Engineer: The target is molybdenum cofactor biosynthesis protein B from a Rhodothermaceae bacterium.

Target sequence: MSIHESGAPATLRFTLITVSDTRTKATDKSGACMARLVQHSGHTIASQCIIPDEPDVIQETIHAQSGNTDVVCVSGGTGISHRDQTFEAIHPLLDKRLPGFGELFRVLSWDQVGSRAMLSRAIAGTCADLIIFVVPGSPKAVELAMEKLILPEARHLVAELHKDSL

Starting minibinder: MTDERAREKARIIERLKRRMWVLVPPPSNPGAEDPEDREWRPMALDTELYDRIAERMLERLERRAA

Structure prediction before any mutation:
């Protein structure tokens, strides 16, 4: 069976969300990296935004994407400090979780940061018609996740999500 | 509720507006799809959505103070 399952379009719509409590054009380097990689892989960017690390804002932004996008990539706010609230905002929204994403991300991250990888609370899962990925906010973390995990599997995951839909 | 709570909610909304940005096509090229051809603009949520978000944020703050 082909890795590109029937029912998934060859071109997916991505929404890219940068979570940052302080914002400048310089803090958008990870978002710009994601955008370039998504486009290079033949996909489109339905929406790209920067929002504060506030759970209510994060959740409302994700809910607004239903029907508009196939994949949501969220970067930032994944550590354990008081201000790192992205995991806590998104984890309860997930209908089905993909714990293997976080596991594989941390294995790959080991080669970049060693044991510091355990601080990375990267997660993935489904929420209604969306596949959601959450990654650390650094350009290197974003590049790693996008190139090694998200983009290689995105079409398959979207196909699996819609597999019994009318 | 109180005037003080309403003023606190208004301050929250103003902080949100300053910190929420979306990358959109410029008016001169409304079909721009590439990020390099787009521009950052303040995110335009409707008033009701800002109010709901700010209300939930205020409720969390009140729960932590209790």

All structures and outcomes here are computed predictions rather than measurements.

What happens when the binder takes p.Met20Lys and p.Trp40Asn?

Analyst: The modelled interface deteriorates sharply. In the parent, loop residue Met20 rests against target Pro52 and Val57, while strand residue Trp40 covers target Lys25 and Gln48 through Ile50. The mutant cannot be placed reliably, perhaps because both hydrophobic side chains become polar.

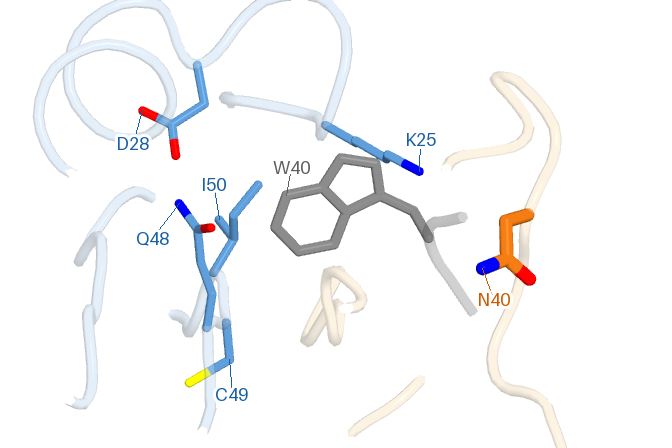
Binder p.Trp40Asn near target Lys25, Gln48, Cys49 and Ile50, with the old side chain gray, the new one orange and target residues blue. In every panel, a dashed line is a polar contact in that particular model; the text counts only contacts that most of the models share.

Engineer: And p.Arg56His with p.Arg60Phe, in the second helix?

Analyst: The modelled interface deteriorates badly. Both arginines form salt bridges with target Asp56. Histidine only grazes it and phenylalanine finds no stable partner, suggesting that this acidic patch favors positive charge.

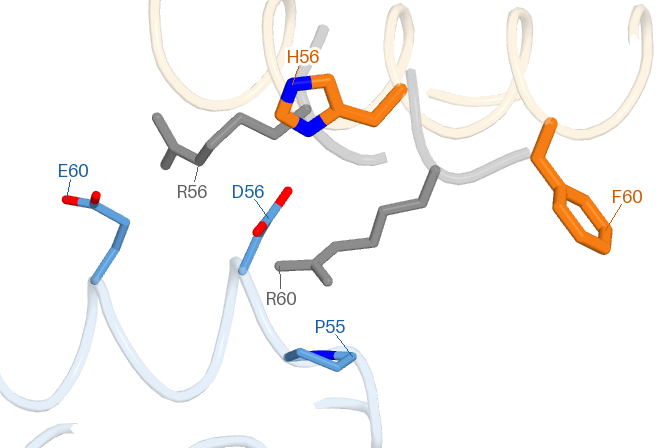
Binder p.Arg56His and p.Arg60Phe near target Pro55, Asp56 and Glu60.

Engineer: What about p.Leu16Lys and p.Arg19Val, in the first helix?

Analyst: There is a large deterioration. Lysine, replacing a lightly engaged leucine, pairs with target Asp21 and Glu54 but approaches the like-charged target Arg83. Valine loses the arginine's bridge to target Asp21 and its close fit against target Pro52. Binder Arg60 also loses its bridge.

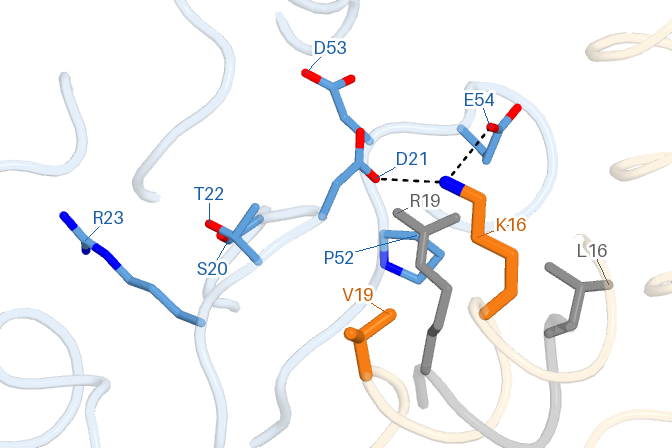
Binder p.Arg19Val and p.Leu16Lys near target Asp21, Pro52 and Glu54.

Engineer: How do p.Pro35Val and p.Arg56Lys fare?

Analyst: The modelled interface improves, making this mutant the parent. Loop residue Pro35 touches target Gln39; valine also reaches target Ala35 and Ile45 and adds a backbone hydrogen bond to that glutamine. Unlike proline, it has a backbone NH, which may help. Lys56 stays against target Asp56 but bridges to target Glu60 instead. Either mutation could be responsible.

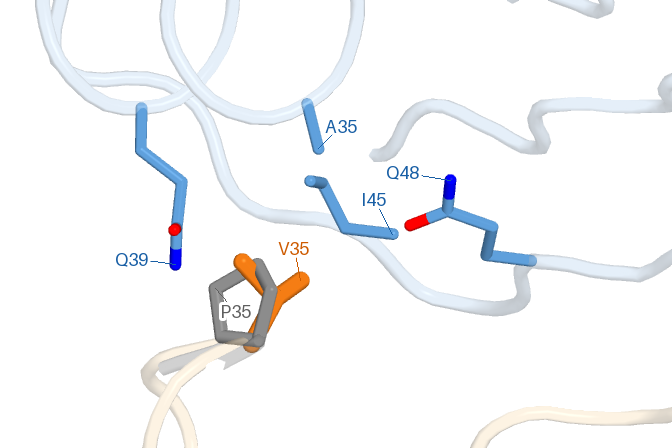
Binder p.Pro35Val among target Ala35, Gln39, Ile45 and Gln48.

Engineer: What follows from p.Met20Tyr and p.Leu49Lys?

Analyst: The modelled interface deteriorates steeply. Tyrosine keeps methionine's contact with target Val57, reaches target Ile51 and hydrogen-bonds to target Thr61. However, Lys49 only skims target Glu60, which leucine leans on, and binder Glu33 and Met43 lose contacts. The larger ring may displace its surroundings.

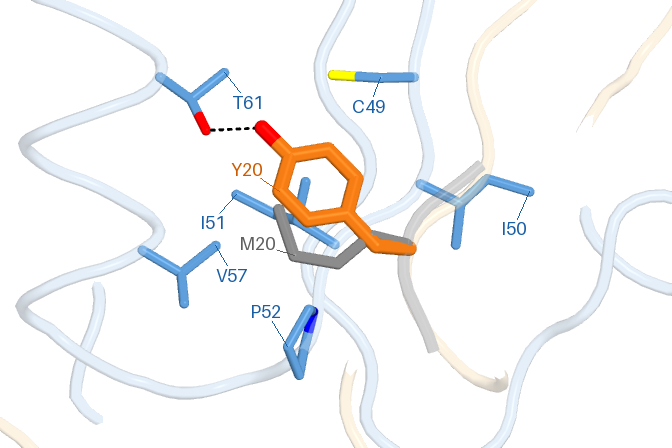
Binder p.Met20Tyr near target Ile51, Val57 and Thr61.

Engineer: Next come p.Arg19Phe and p.Glu33Ile.

Analyst: The modelled interface deteriorates. Phenylalanine cannot replace the salt bridge to target Asp21 and only brushes target Pro52. In the loop, Ile33 loses glutamate's backbone hydrogen bond to target Gln39. A new bridge from binder Arg15 to target Glu54 apparently cannot compensate.

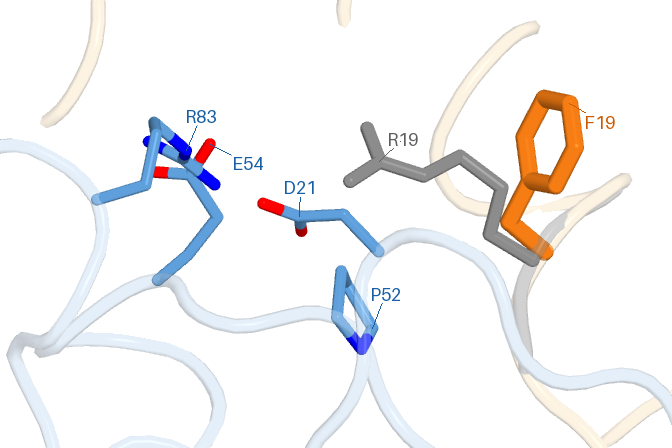
Binder p.Arg19Phe near target Asp21, Pro52, Glu54 and Arg83.

Engineer: What do p.Val35Ser and p.Arg38Glu do to that loop?

Analyst: They bring a deterioration. Valine's contacts disappear, as does the arginine's hydrogen bond to the backbone of target Ile45. Neither replacement holds the target steadily, plausibly because serine offers little nonpolar surface and glutamate cannot donate that bond.

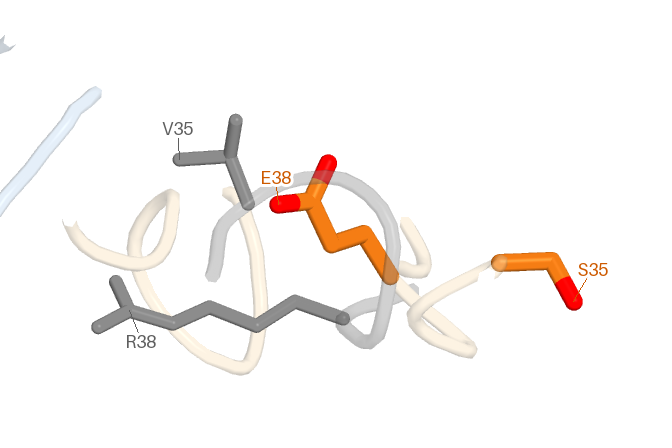
Binder p.Val35Ser and p.Arg38Glu, with the old binder overlaid on the new pose and no target residue close enough to draw.

Engineer: And p.Leu16Phe together with p.Val35Glu?

Analyst: The modelled interface deteriorates severely. Phenylalanine meets target Pro52, Glu54 and Val57 more fully than leucine does, but glutamate gives up valine's snug fit and backbone bond at target Gln39. Charge probably suits that partly nonpolar patch poorly, though binder Lys56 also loses its bridge.

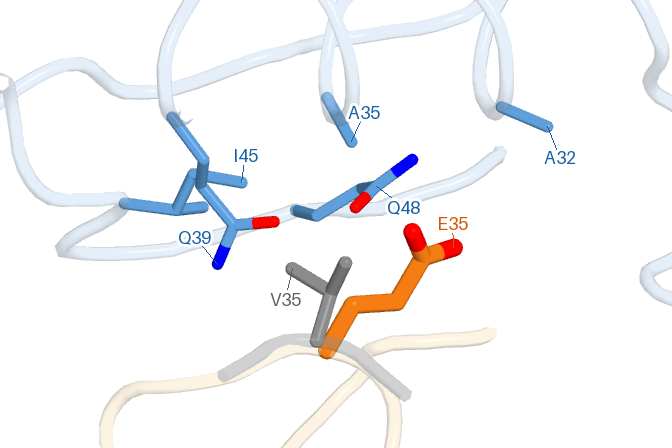
Binder p.Val35Glu near target Ala35, Gln39 and Ile45.

Engineer: Where do p.Trp40Leu and p.Leu49Thr leave things?

Analyst: The modelled interface is essentially unchanged, and the parent stays. Of tryptophan's partners, Leu40 keeps only target Lys25, and Thr49 draws back from target Glu60. Binder Leu23 and Arg38 gain contacts with target Lys25, possibly offsetting the losses. The big ring seems dispensable here.

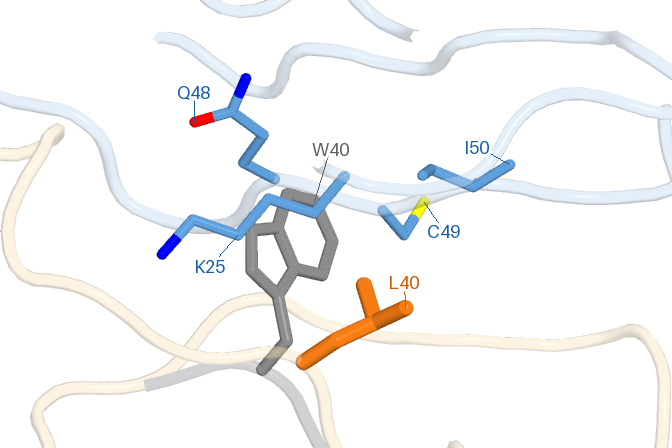
Binder p.Trp40Leu beside target Lys25, Gln48, Cys49 and Ile50.

Engineer: What about p.Met20Arg with p.Val22Ile?

Analyst: The deterioration is large. Ile22, in the first strand, fits closer to target Cys49 than valine does, but Arg20 leaves target Val57 for Pro52, and binder Glu33 loses its backbone bond. A charged group may be a poor substitute for methionine beside these nonpolar residues.

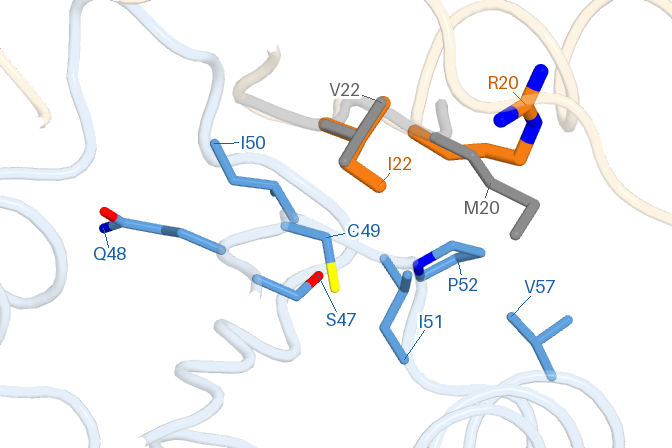
Binder p.Met20Arg and p.Val22Ile near target Cys49, Pro52 and Val57.

Engineer: Suppose the mutations are p.Met20Phe and p.Met57Arg.

Analyst: The modelled interface deteriorates greatly. Phe20 keeps target Val57 and adds Pro52. In the second helix, Arg57 trades methionine's contact with target Glu54 for bridges to it and to target Asp21, while nearing target Arg83. Repulsion or ring bulk might contribute, but the contacts do not clearly explain so large a drop.

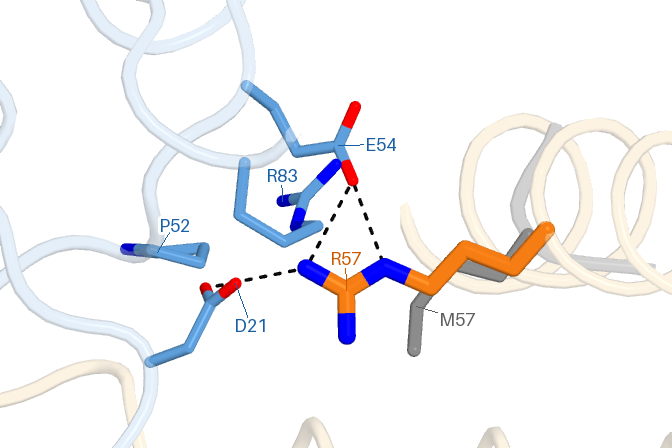
Binder p.Met57Arg near target Asp21, Glu54 and Arg83, with the old binder overlaid on the new pose.

Engineer: How about p.Arg19Lys and p.Leu23Ser?

Analyst: The modelled interface deteriorates. Lysine retains target Pro52 but misses the bridge to target Asp21, so charge alone may not replace arginine's reach. Strand residue Ser23 preserves leucine's contacts with target Gln48, while binder Arg38 loses its hydrogen bond.

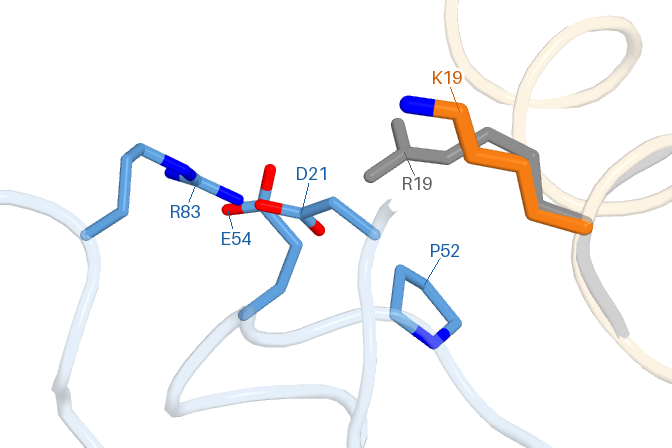
Binder p.Arg19Lys near target Asp21, Pro52 and Arg83.

Engineer: What comes of p.Leu23Asn and p.Arg38Trp?

Analyst: The modelled interface improves, and both are carried forward. Asn23 keeps the backbone pairing with target Gln48, and its amide adds a hydrogen bond that leucine cannot make. Trp38 exchanges arginine's backbone-directed bond for nonpolar contact with target Ile45. Both look well matched, though their shares cannot be separated.

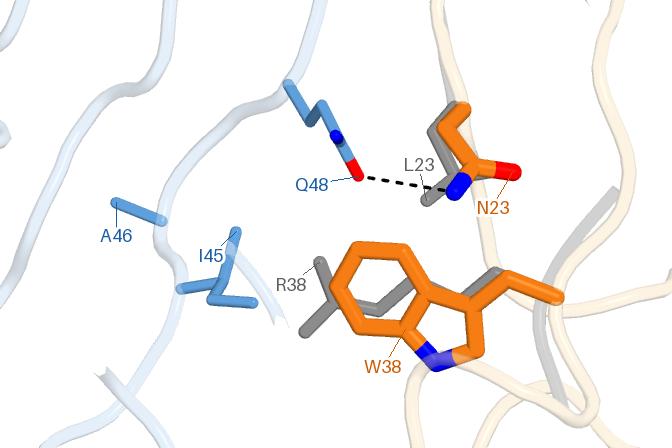
Binder p.Leu23Asn and p.Arg38Trp beside target Ile45, Ala46 and Gln48.

Engineer: And p.Trp21Leu with p.Arg60Asn?

Analyst: A deterioration follows. Strand residue Leu21 preserves the backbone pairing with target Ile50 and leans on it, but loses tryptophan's contact with target Lys25. Asn60 leaves target Pro55 and reduces the salt bridge with target Asp56 to a neutral hydrogen bond, probably a weaker hold.

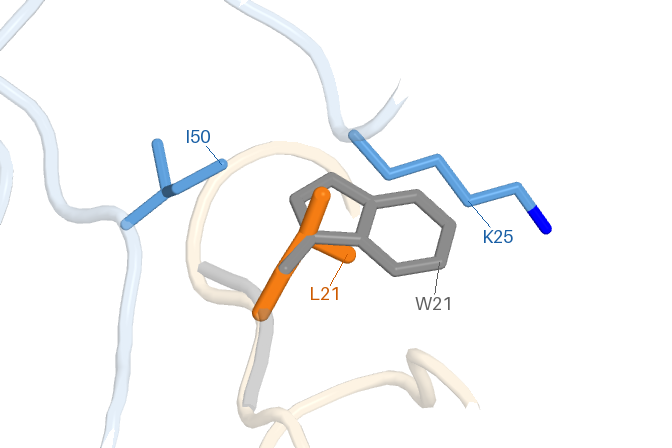
Binder p.Trp21Leu beside target Lys25 and Ile50.

Engineer: What if p.Asn23Leu and p.Val35Pro restore two starting residues?

Analyst: The modelled interface deteriorates heavily. Leu23 forfeits the side-chain hydrogen bond to target Gln48, and Pro35 loses both target Ile45 and the backbone bond to target Gln39. At least one of the displaced residues therefore seems important.

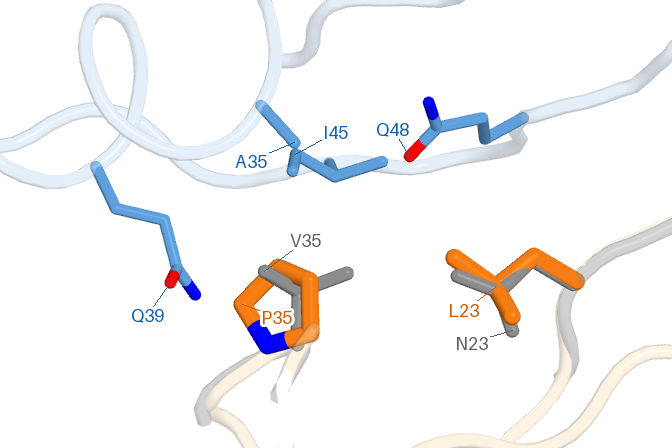
Binder p.Val35Pro and p.Asn23Leu near target Gln39, Ile45 and Gln48.

Engineer: In the second helix, what do p.Leu49Tyr and p.Ile53Met give?

Analyst: They improve the modelled interface, and this mutant becomes the parent. Both old residues lie against target Glu60. Tyrosine touches it only lightly, whereas methionine spans target Asp56, Val57 and Glu60. Its flexible chain may follow the target helix better, but neither mutation is isolated.

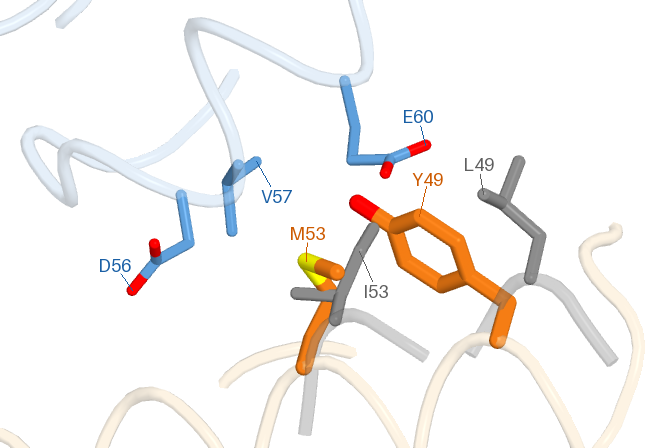
Binder p.Ile53Met and p.Leu49Tyr against target Asp56, Val57 and Glu60.

Engineer: What about p.Arg18Leu and p.Lys56Ala?

Analyst: The modelled interface holds about level, so neither is kept. Position 18, in the first helix, has no lasting target contact either way. Lys56 makes no salt bridge in this parent, and alanine still touches target Asp56, so the charge appears unnecessary here.

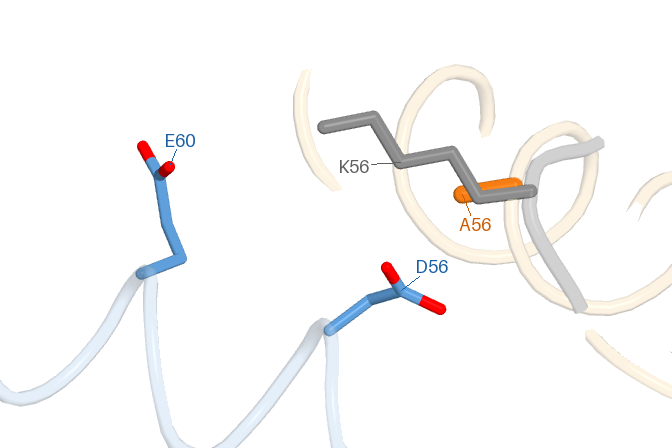
Binder p.Lys56Ala near target Asp56 and Glu60.

Engineer: Which design is best overall?

Analyst: The one carrying p.Leu23Asn, p.Pro35Val, p.Arg38Trp, p.Leu49Tyr, p.Ile53Met and p.Arg56Lys. Its modelled interface is greatly improved over the start and is predicted with confidence.

Final sequence: MTDERAREKARIIERLKRRMWVNVPPPSNPGAEDVEDWEWRPMALDTEYYDRMAEKMLERLERRAA

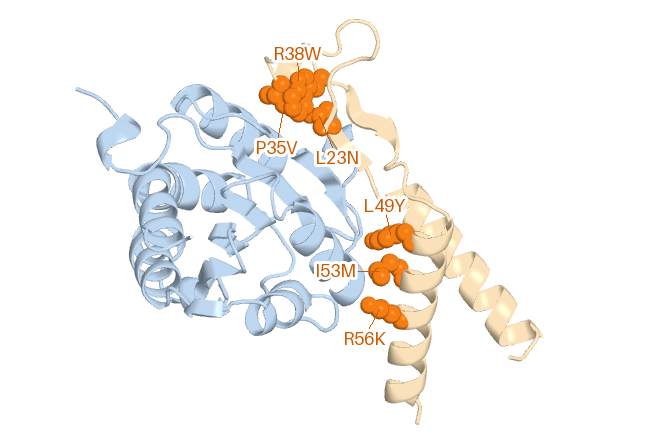
The whole final complex, with the target pale blue, the binder pale orange and side chains that differ from the start as orange spheres.

Engineer: So what does this target want from a binder?

Analyst: The predictions favor a strand pairing with target Gln48 and Ile50 through binder positions 23 and 21, with an amide side chain at 23. They favor nonpolar Val35 and Trp38 against target Ile45, and loop backbone bonds to target Gln39. At the acidic target helix, they favor flexible Met53 across Asp56, Val57 and Glu60, with binder Arg60 bridging to target Asp56. Binder positions 18, 40 and 56 tolerate some substitution.

Because mutations come in pairs, individual preferences remain inferences. Every mutant replacing binder Met20 or Arg19 deteriorates, so both are best kept, although Arg19 ends up resting on target Pro52 without its salt bridge. The predictions also argue against serine, glutamate or proline at binder position 35, neutral residues at 60, and extra positive charge near target Arg83.